Q: What chemical problem does this site pose for a binder?

A: The target is a 14.7 kDa ribonuclease H-like protein from Archaea. The site mixes hydrophobic side chains and exposed backbone on strands and loops with polar and charged groups nearby. A binder has to cover the greasy parts without leaving polar groups buried and unpaired. All structures and outcomes here are model predictions, and none is verified by measurement.

Q: The binder is a nanobody, numbered sequentially along its chain.

The target sequence is: MLNVHIDGASRGNPGLSAIGIIIMKDDKVIKEHGEFIGVKTNNQAEYEALRRALEICSDLDREVNILSDSELLINQRNLKYRIRSQELKILSRQIAALEKNYDKITYKHVPRSKNRRADYLANKALDEYQRSNQFEYIDPN

The starting nanobody is: QVQLVESGGGLVQAGGSLRLSCAASGFKYRPLLAYWYRQAPGKEREWVAAIEWALGFTEYADSVKGRFTISRDNAKNTVYLQMNSLKPEDTAVYYCYVISRGEYWGQGTQVTVSA

A model of the two together, with the target as the first chain:
Amino acid sequence: MLNVHIDGASRGNPGLSAIGIIIMKDDKVIKEHGEFIGVKTNNQAEYEALRRALEICSDLDREVNILSDSELLINQRNLKYRIRSQELKILSRQIAALEKNYDKITYKHVPRSKNRRADYLANKALDEYQRSNQFEYIDPN
Amino acid sequence: QVQLVESGGGLVQAGGSLRLSCAASGFKYRPLLAYWYRQAPGKEREWVAAIEWALGFTEYADSVKGRFTISRDNAKNTVYLQMNSLKPEDTAVYYCYVISRGEYWGQGTQVTVSA
């Protein structure tokens, strides 16, 4: 059974976005993943983090606990909230297809203070993107 | 001095099309992000479309997805919004918003869609 911390970060809503994923087994980190994902809303970034985590974990274990500080994501996956956004509906269907590869999935909300490592990876990916695409001086004429 | 100048607005019948342009001048640094926002009378300004400059990633508000296309031309430092299948509810002042080293707003262009 895996304990998977996920975070989606967006600098603006929508804005430059990245995801962070920490995969743990037996209280040991077995994989870390940070990835720039383009321009997304805050909620899209959280859903992209989940989708990517389920893709990665499908080769690792059939039982996973997903941990997120996004109340919206967790409540929507536990069927407490309806999904109104067309883009989030598309992501939700992709996630539902990935869930079929698992014997057990749980979705648990955690406070942001308990999700710092996933948050760090998302922000590191954003910082790296911005450094690689640092403002290039151009002639204003 | 950085300037953003929108053009291409006007009056159009429902179902019609318009192409908005936002010409950027005076930038010392390449843009990171460009957006189109709109503001209808009596409503708050709302985001419409966004483009990430270097790699061309785009995102759209649900209300315009499939009908509007944002693009940019690096050589001309210009952002475009192609608006198709226009509806009366698309009536608004449309604003260009660019993030580079600073944040810059255009003065807006009026789009009016008649029934």

Will the swaps A50I and E52F together let it engage the target more strongly?

A: No, the prediction is far weaker binding. In the binder's CDR2, A50 grazes target P14 and V39, while E52 lies against target V39 and Y129 and hydrogen-bonds to that tyrosine. The variant has no reliable pose. Added bulk or the lost hydrogen bond could be responsible, and the pair cannot separate them.

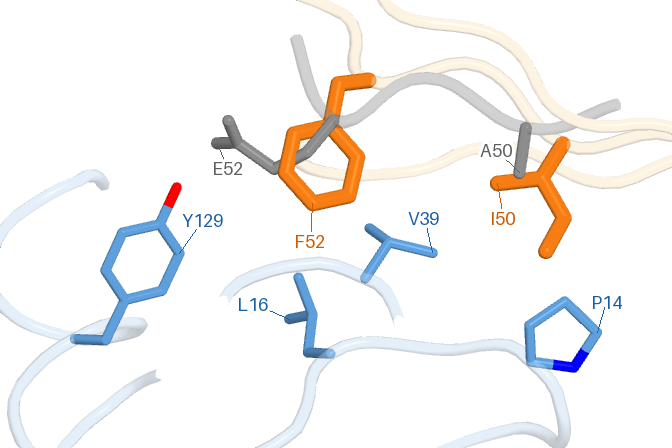
A50I and E52F near target P14, L16, V39 and Y129, with old side chains gray, new ones orange and target residues blue. The close-ups each come from a single predicted structure, whose polar contacts are dashed; the text follows the consensus of the predictions, so the two can differ.

Q: What does L33R do to affinity?

A: It lowers predicted affinity sharply. Binder L33, in CDR1, rests on target L16, and with arginine the model cannot place the binder confidently. A long, charged side chain probably suits this hydrophobic spot poorly.

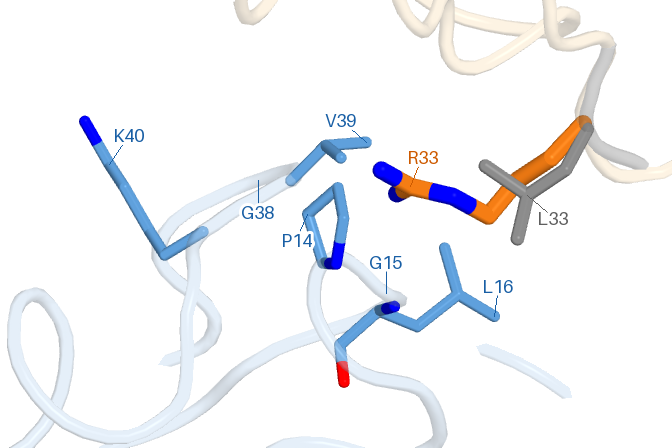
L33R laid onto the earlier design's pose, near target G15, L16 and V39.

Q: Tell me whether F27L improves affinity.

A: No, predicted affinity is steady. Phenylalanine and leucine at this CDR1 position both just brush target I138 and P140, so the ring seems to add little. Binder E59 gains packing against target Q44, to no evident benefit. The starting design stays.

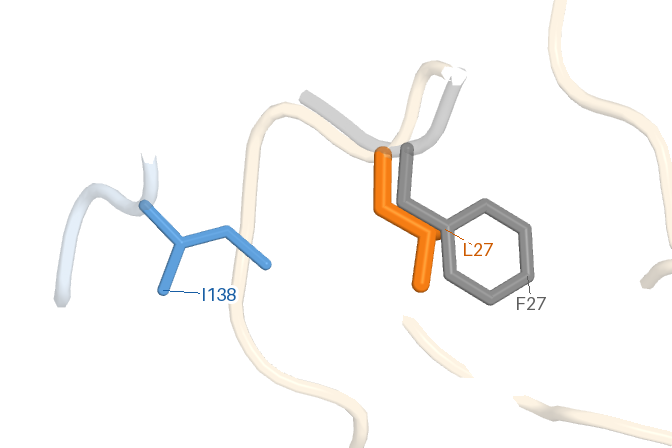
F27L beside target I138.

Q: If we make F57L, do we lose affinity?

A: No, we are predicted to gain it, and this becomes the best design so far. The CDR2 phenylalanine lies on target F36 and G38, whereas leucine only skims those residues and V39. Elsewhere, binder R30 gives up its salt bridge to target E136 and settles against F135, and binder R101 meets target Q134. A smaller hydrophobic side chain may let the binder seat differently, though the contacts do not clearly explain the gain.

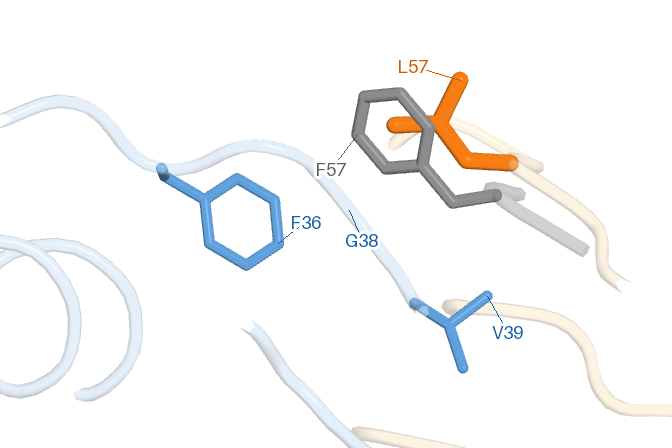
F57L beside target F36, G38 and V39.

Q: How does the Y29D variant bind compared with the best design so far?

A: It is predicted to bind more weakly. With F57L in place, the CDR1 tyrosine leans on target E136, but aspartate finds no lasting partner. Binder R30, L32 and R101 also lose packing on target F135, N133 and Q134, respectively. A negative charge near E136 may push this stretch away.

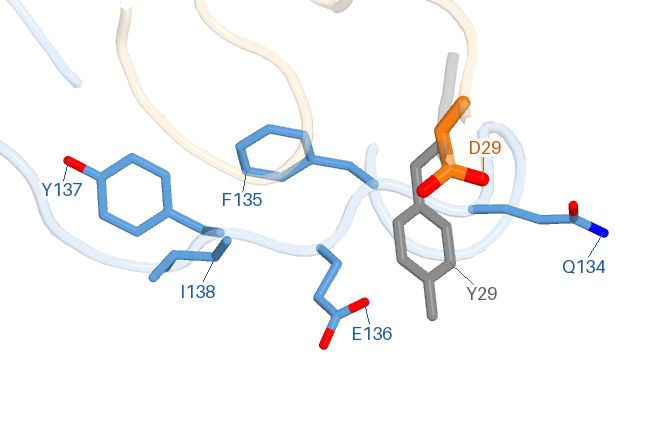
Y29D beside target residues Q134 to I138.

Q: Will L33I let the binder engage more strongly?

A: No, about as strongly in the model. Both side chains sit against target G15, L16 and V39, so either aliphatic shape appears to serve. Binder Y35 loses its packing on target P14 and binder E59 its hydrogen bond to target Q44, without apparent cost. Leucine stays.

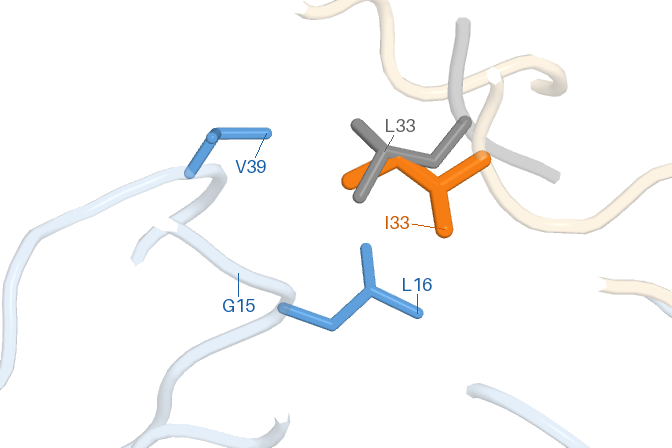
L33I beside target G15, L16 and V39.

Q: What does E52M do to affinity?

A: It causes a large predicted drop. Binder E52 lies against target L16 and Y129 and hydrogen-bonds to the tyrosine. Methionine has similar reach but no carboxylate, and leaves no dependable pose. That suggests the polar tip matters.

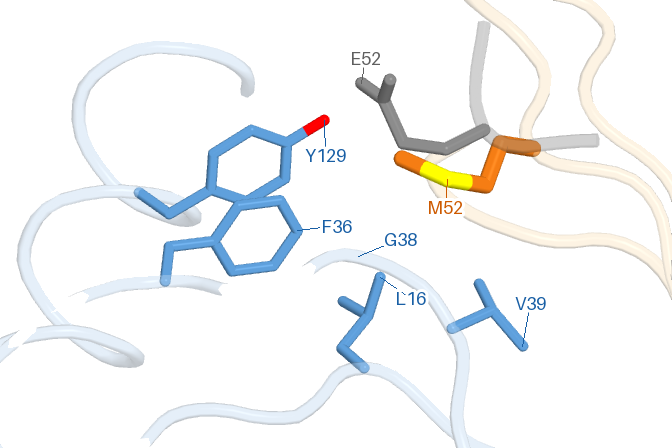
E52M near target L16, F36, V39 and Y129.

Q: Does A50M improve affinity?

A: No, computed affinity drops steeply. Binder A50 makes only glancing contact with target V39, which might look like room to fill, yet methionine yields no convincing complex. As with the earlier pair containing A50I, the space may be too tight for a larger side chain.

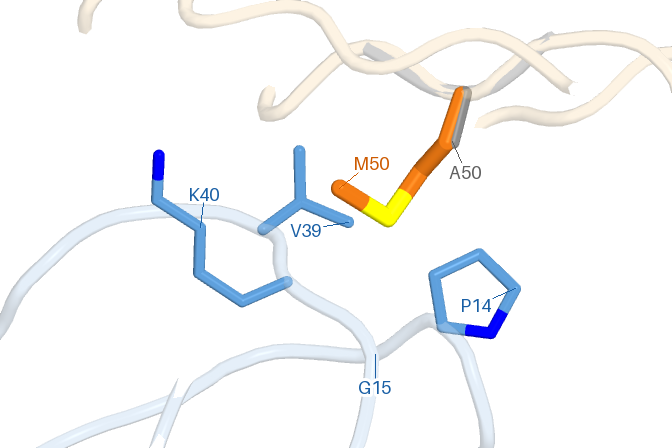
A50M laid onto the earlier design's pose, near target P14, G15, V39 and K40.

Q: If we make L32Y and E59D, do we lose affinity?

A: Yes, predicted affinity falls a long way. Binder L32, in CDR1, rests on the target helix at Q130 and N133. Binder E59, in CDR2, lies on target V39 and hydrogen-bonds to Q44, close to the like charge of target E87. The variant has no trustworthy pose. A ring could crowd the helix or a shorter acid could fall short, but this pair cannot say which.

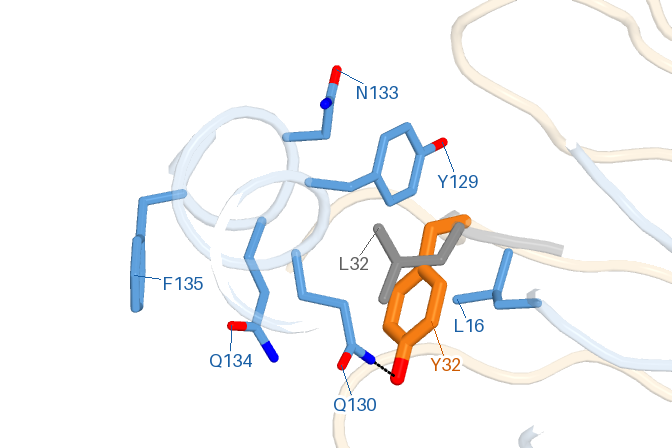
L32Y near target L16, Y129, Q130 and N133.

Q: Describe how the Y35S variant compares with the best design so far.

A: Its modelled binding is weaker. Binder Y35, in CDR1, covers target P14 and hydrogen-bonds to its backbone. Serine makes no sustained contact, and the hydrogen bond from binder E59 to target Q44 goes too. A small polar side chain may leave the proline poorly covered.

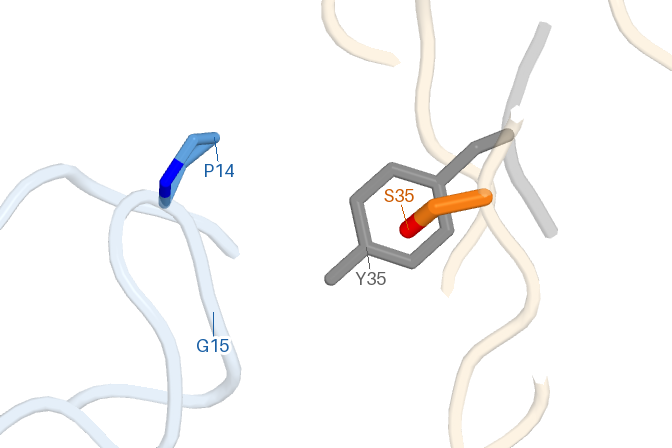
Y35S beside target P14 and G15.

Q: Will L57E let the binder engage more strongly?

A: No, it is expected to engage far less strongly. Binder L57 lightly touches target F36, G38 and V39, and glutamate leaves the pose uncertain. Even light contact can place a side chain where a charge is costly, and this largely nonpolar strand probably offers little compensation.

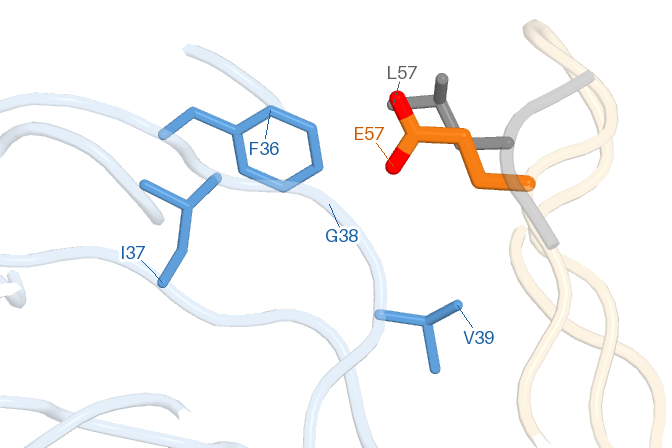
L57E beside target F36, I37, G38 and V39.

Q: What does E59Y do to affinity?

A: It lowers it greatly in the prediction. The binder's glutamate rests on target V39 and hydrogen-bonds to Q44, whereas tyrosine gives no credible placement. Removing the like charge near target E87 might seem helpful, but the ring is probably too bulky or a poor substitute in that polar contact.

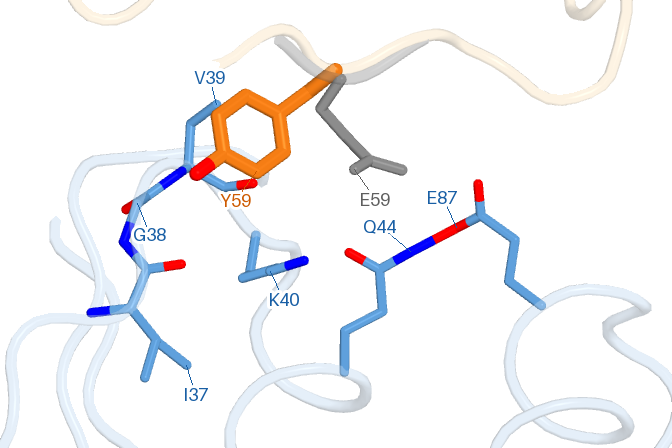
E59Y laid onto the earlier design's pose, near target V39, K40, Q44 and E87.

Q: Do Y29A and Y35I together improve affinity?

A: Yes, predicted affinity improves greatly, and the variant, which retains F57L, is now the best design so far. Binder position 29 goes from leaning on target E136 to brushing Q134 and Y137. Position 35 loses its hydrogen bond to target P14 and only grazes that residue. Meanwhile, binder A50, L57 and E59 gain packing on target V39, G38 and Q44, respectively.

Trimming the tyrosines may let CDR2 settle closer, with isoleucine keeping a hydrophobic surface that serine lacked. Neither swap appears alone, so the credit belongs to the pair.

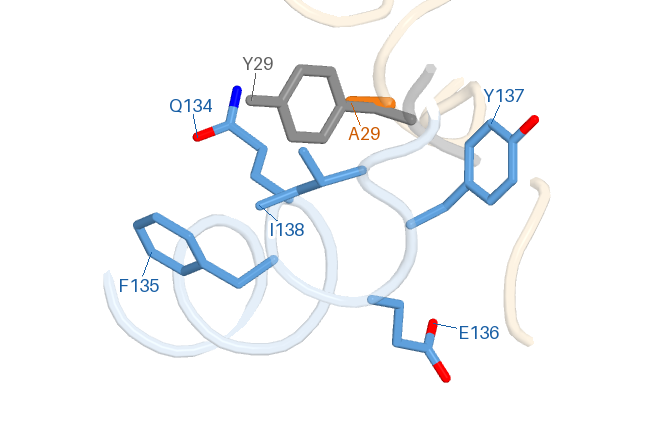
Y29A beside target residues Q134 to I138.

Q: If we make A29F, do we lose affinity?

A: No, affinity is predicted to hold. The binder's alanine skims target Q134 and Y137, while phenylalanine lies against F135 and E136. The added packing brings no evident gain, suggesting that this position accepts nonpolar side chains of quite different sizes. Alanine stays.

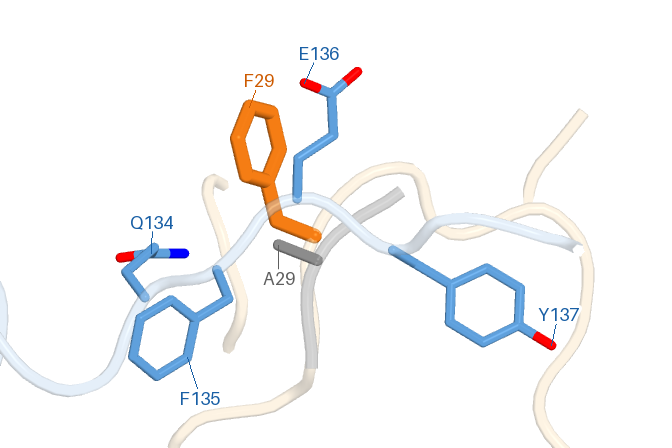
A29F beside target Q134, F135, E136 and Y137.

Q: How does the variant with L33Y and S100T compare with the best design so far?

A: It is computed to bind far more weakly. Tyrosine at binder position 33 meets target G15, L16 and V39 as leucine does, and CDR3 position 100 grazes target Q134 either way. Binder D62 gains a hydrogen bond to the backbone of target E87, but binder E52 loses packing on target L16, and binder E59 on target V39. The larger ring may prop the surfaces apart, although S100T cannot be excluded.

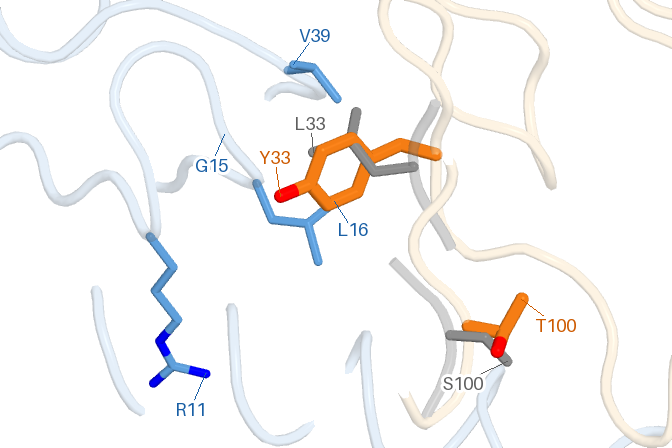
L33Y and S100T, with target R11, G15, L16 and V39.

Q: Will E52S let the binder engage more strongly?

A: No, far less strongly, the model predicts. Binder E52 now lies against target L16, F36 and Y129, still hydrogen-bonding to the tyrosine. With serine, no clear pose emerges. Serine is polar but short, and methionine is long but nonpolar, so this position seems to need both reach and a hydrogen-bonding tip.

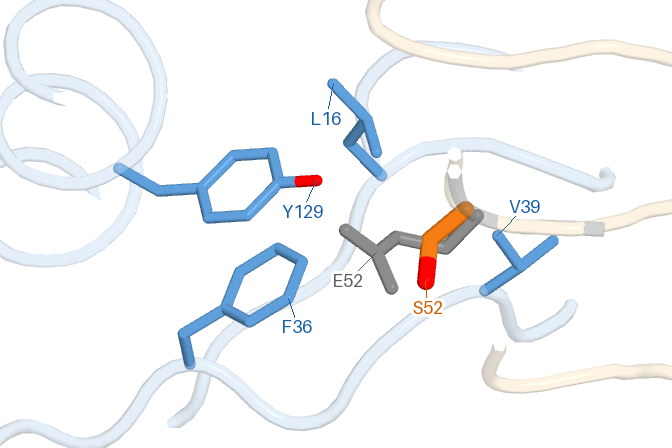
E52S near target L16, F36, V39 and Y129.

Q: What do F27L and E59D together do to affinity?

A: Nothing meaningful, as predicted affinity holds steady. Binder position 27 brushes target Y137 either way. Aspartate at binder position 59 keeps the packing on target V39 and the hydrogen bond to Q44. It gives up the packing on Q44 and a salt bridge to target K40, but also escapes the like charge of E87, and these changes may offset. This makes L32Y the likelier cause of the earlier loss with E59D, though the surrounding design differs. Neither swap is carried forward.

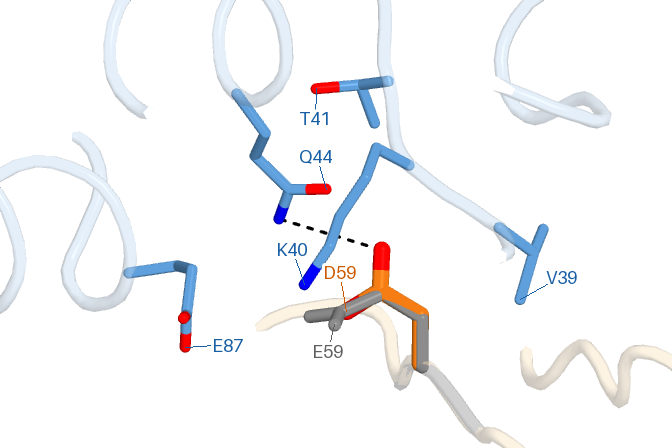
E59D near target V39, K40, Q44 and E87.

Q: Which design is best overall?

A: The one carrying Y29A, Y35I and F57L. It is predicted to bind far better than the start, with moderate confidence in its modelled interface.

Its sequence is: QVQLVESGGGLVQAGGSLRLSCAASGFKARPLLAIWYRQAPGKEREWVAAIEWALGLTEYADSVKGRFTISRDNAKNTVYLQMNSLKPEDTAVYYCYVISRGEYWGQGTQVTVSA

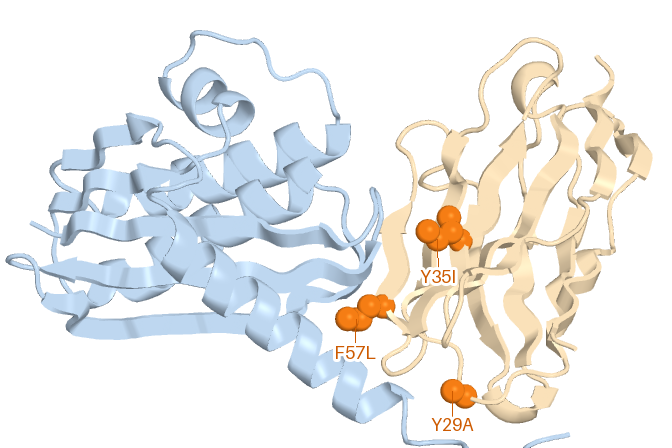
The whole final complex, with the target pale blue, the binder pale orange and the side chains that differ from the start as orange spheres.

Q: What does this target want from a binder?

A: The predictions favor a close fit over target G15, L16, G38 and V39, with polar contacts around it. On the binder, that means leucine or isoleucine at 33, a small alanine at 50, and leucine over phenylalanine at 57. They favor glutamate at 52 to reach target Y129, and either glutamate or aspartate at 59 to meet target Q44. Isoleucine at 35 does well alongside alanine or phenylalanine at 29, while position 27 accepts phenylalanine or leucine.

Binder L32, R30 and A54 meet the target helix around N133. In the framework, W47 covers target P14 and T41, D62 hydrogen-bonds to the backbone of target Q86, and K65 pairs with target E87. Of these, only L32 is varied, so their importance is less certain.

The predictions argue against arginine at binder position 33, acids at 29 or 57, serine at 35, bulk at 50, tyrosine at 59 and replacing E52. Tyrosine at 32 or 33 is also suspect, though each appears only in a pair.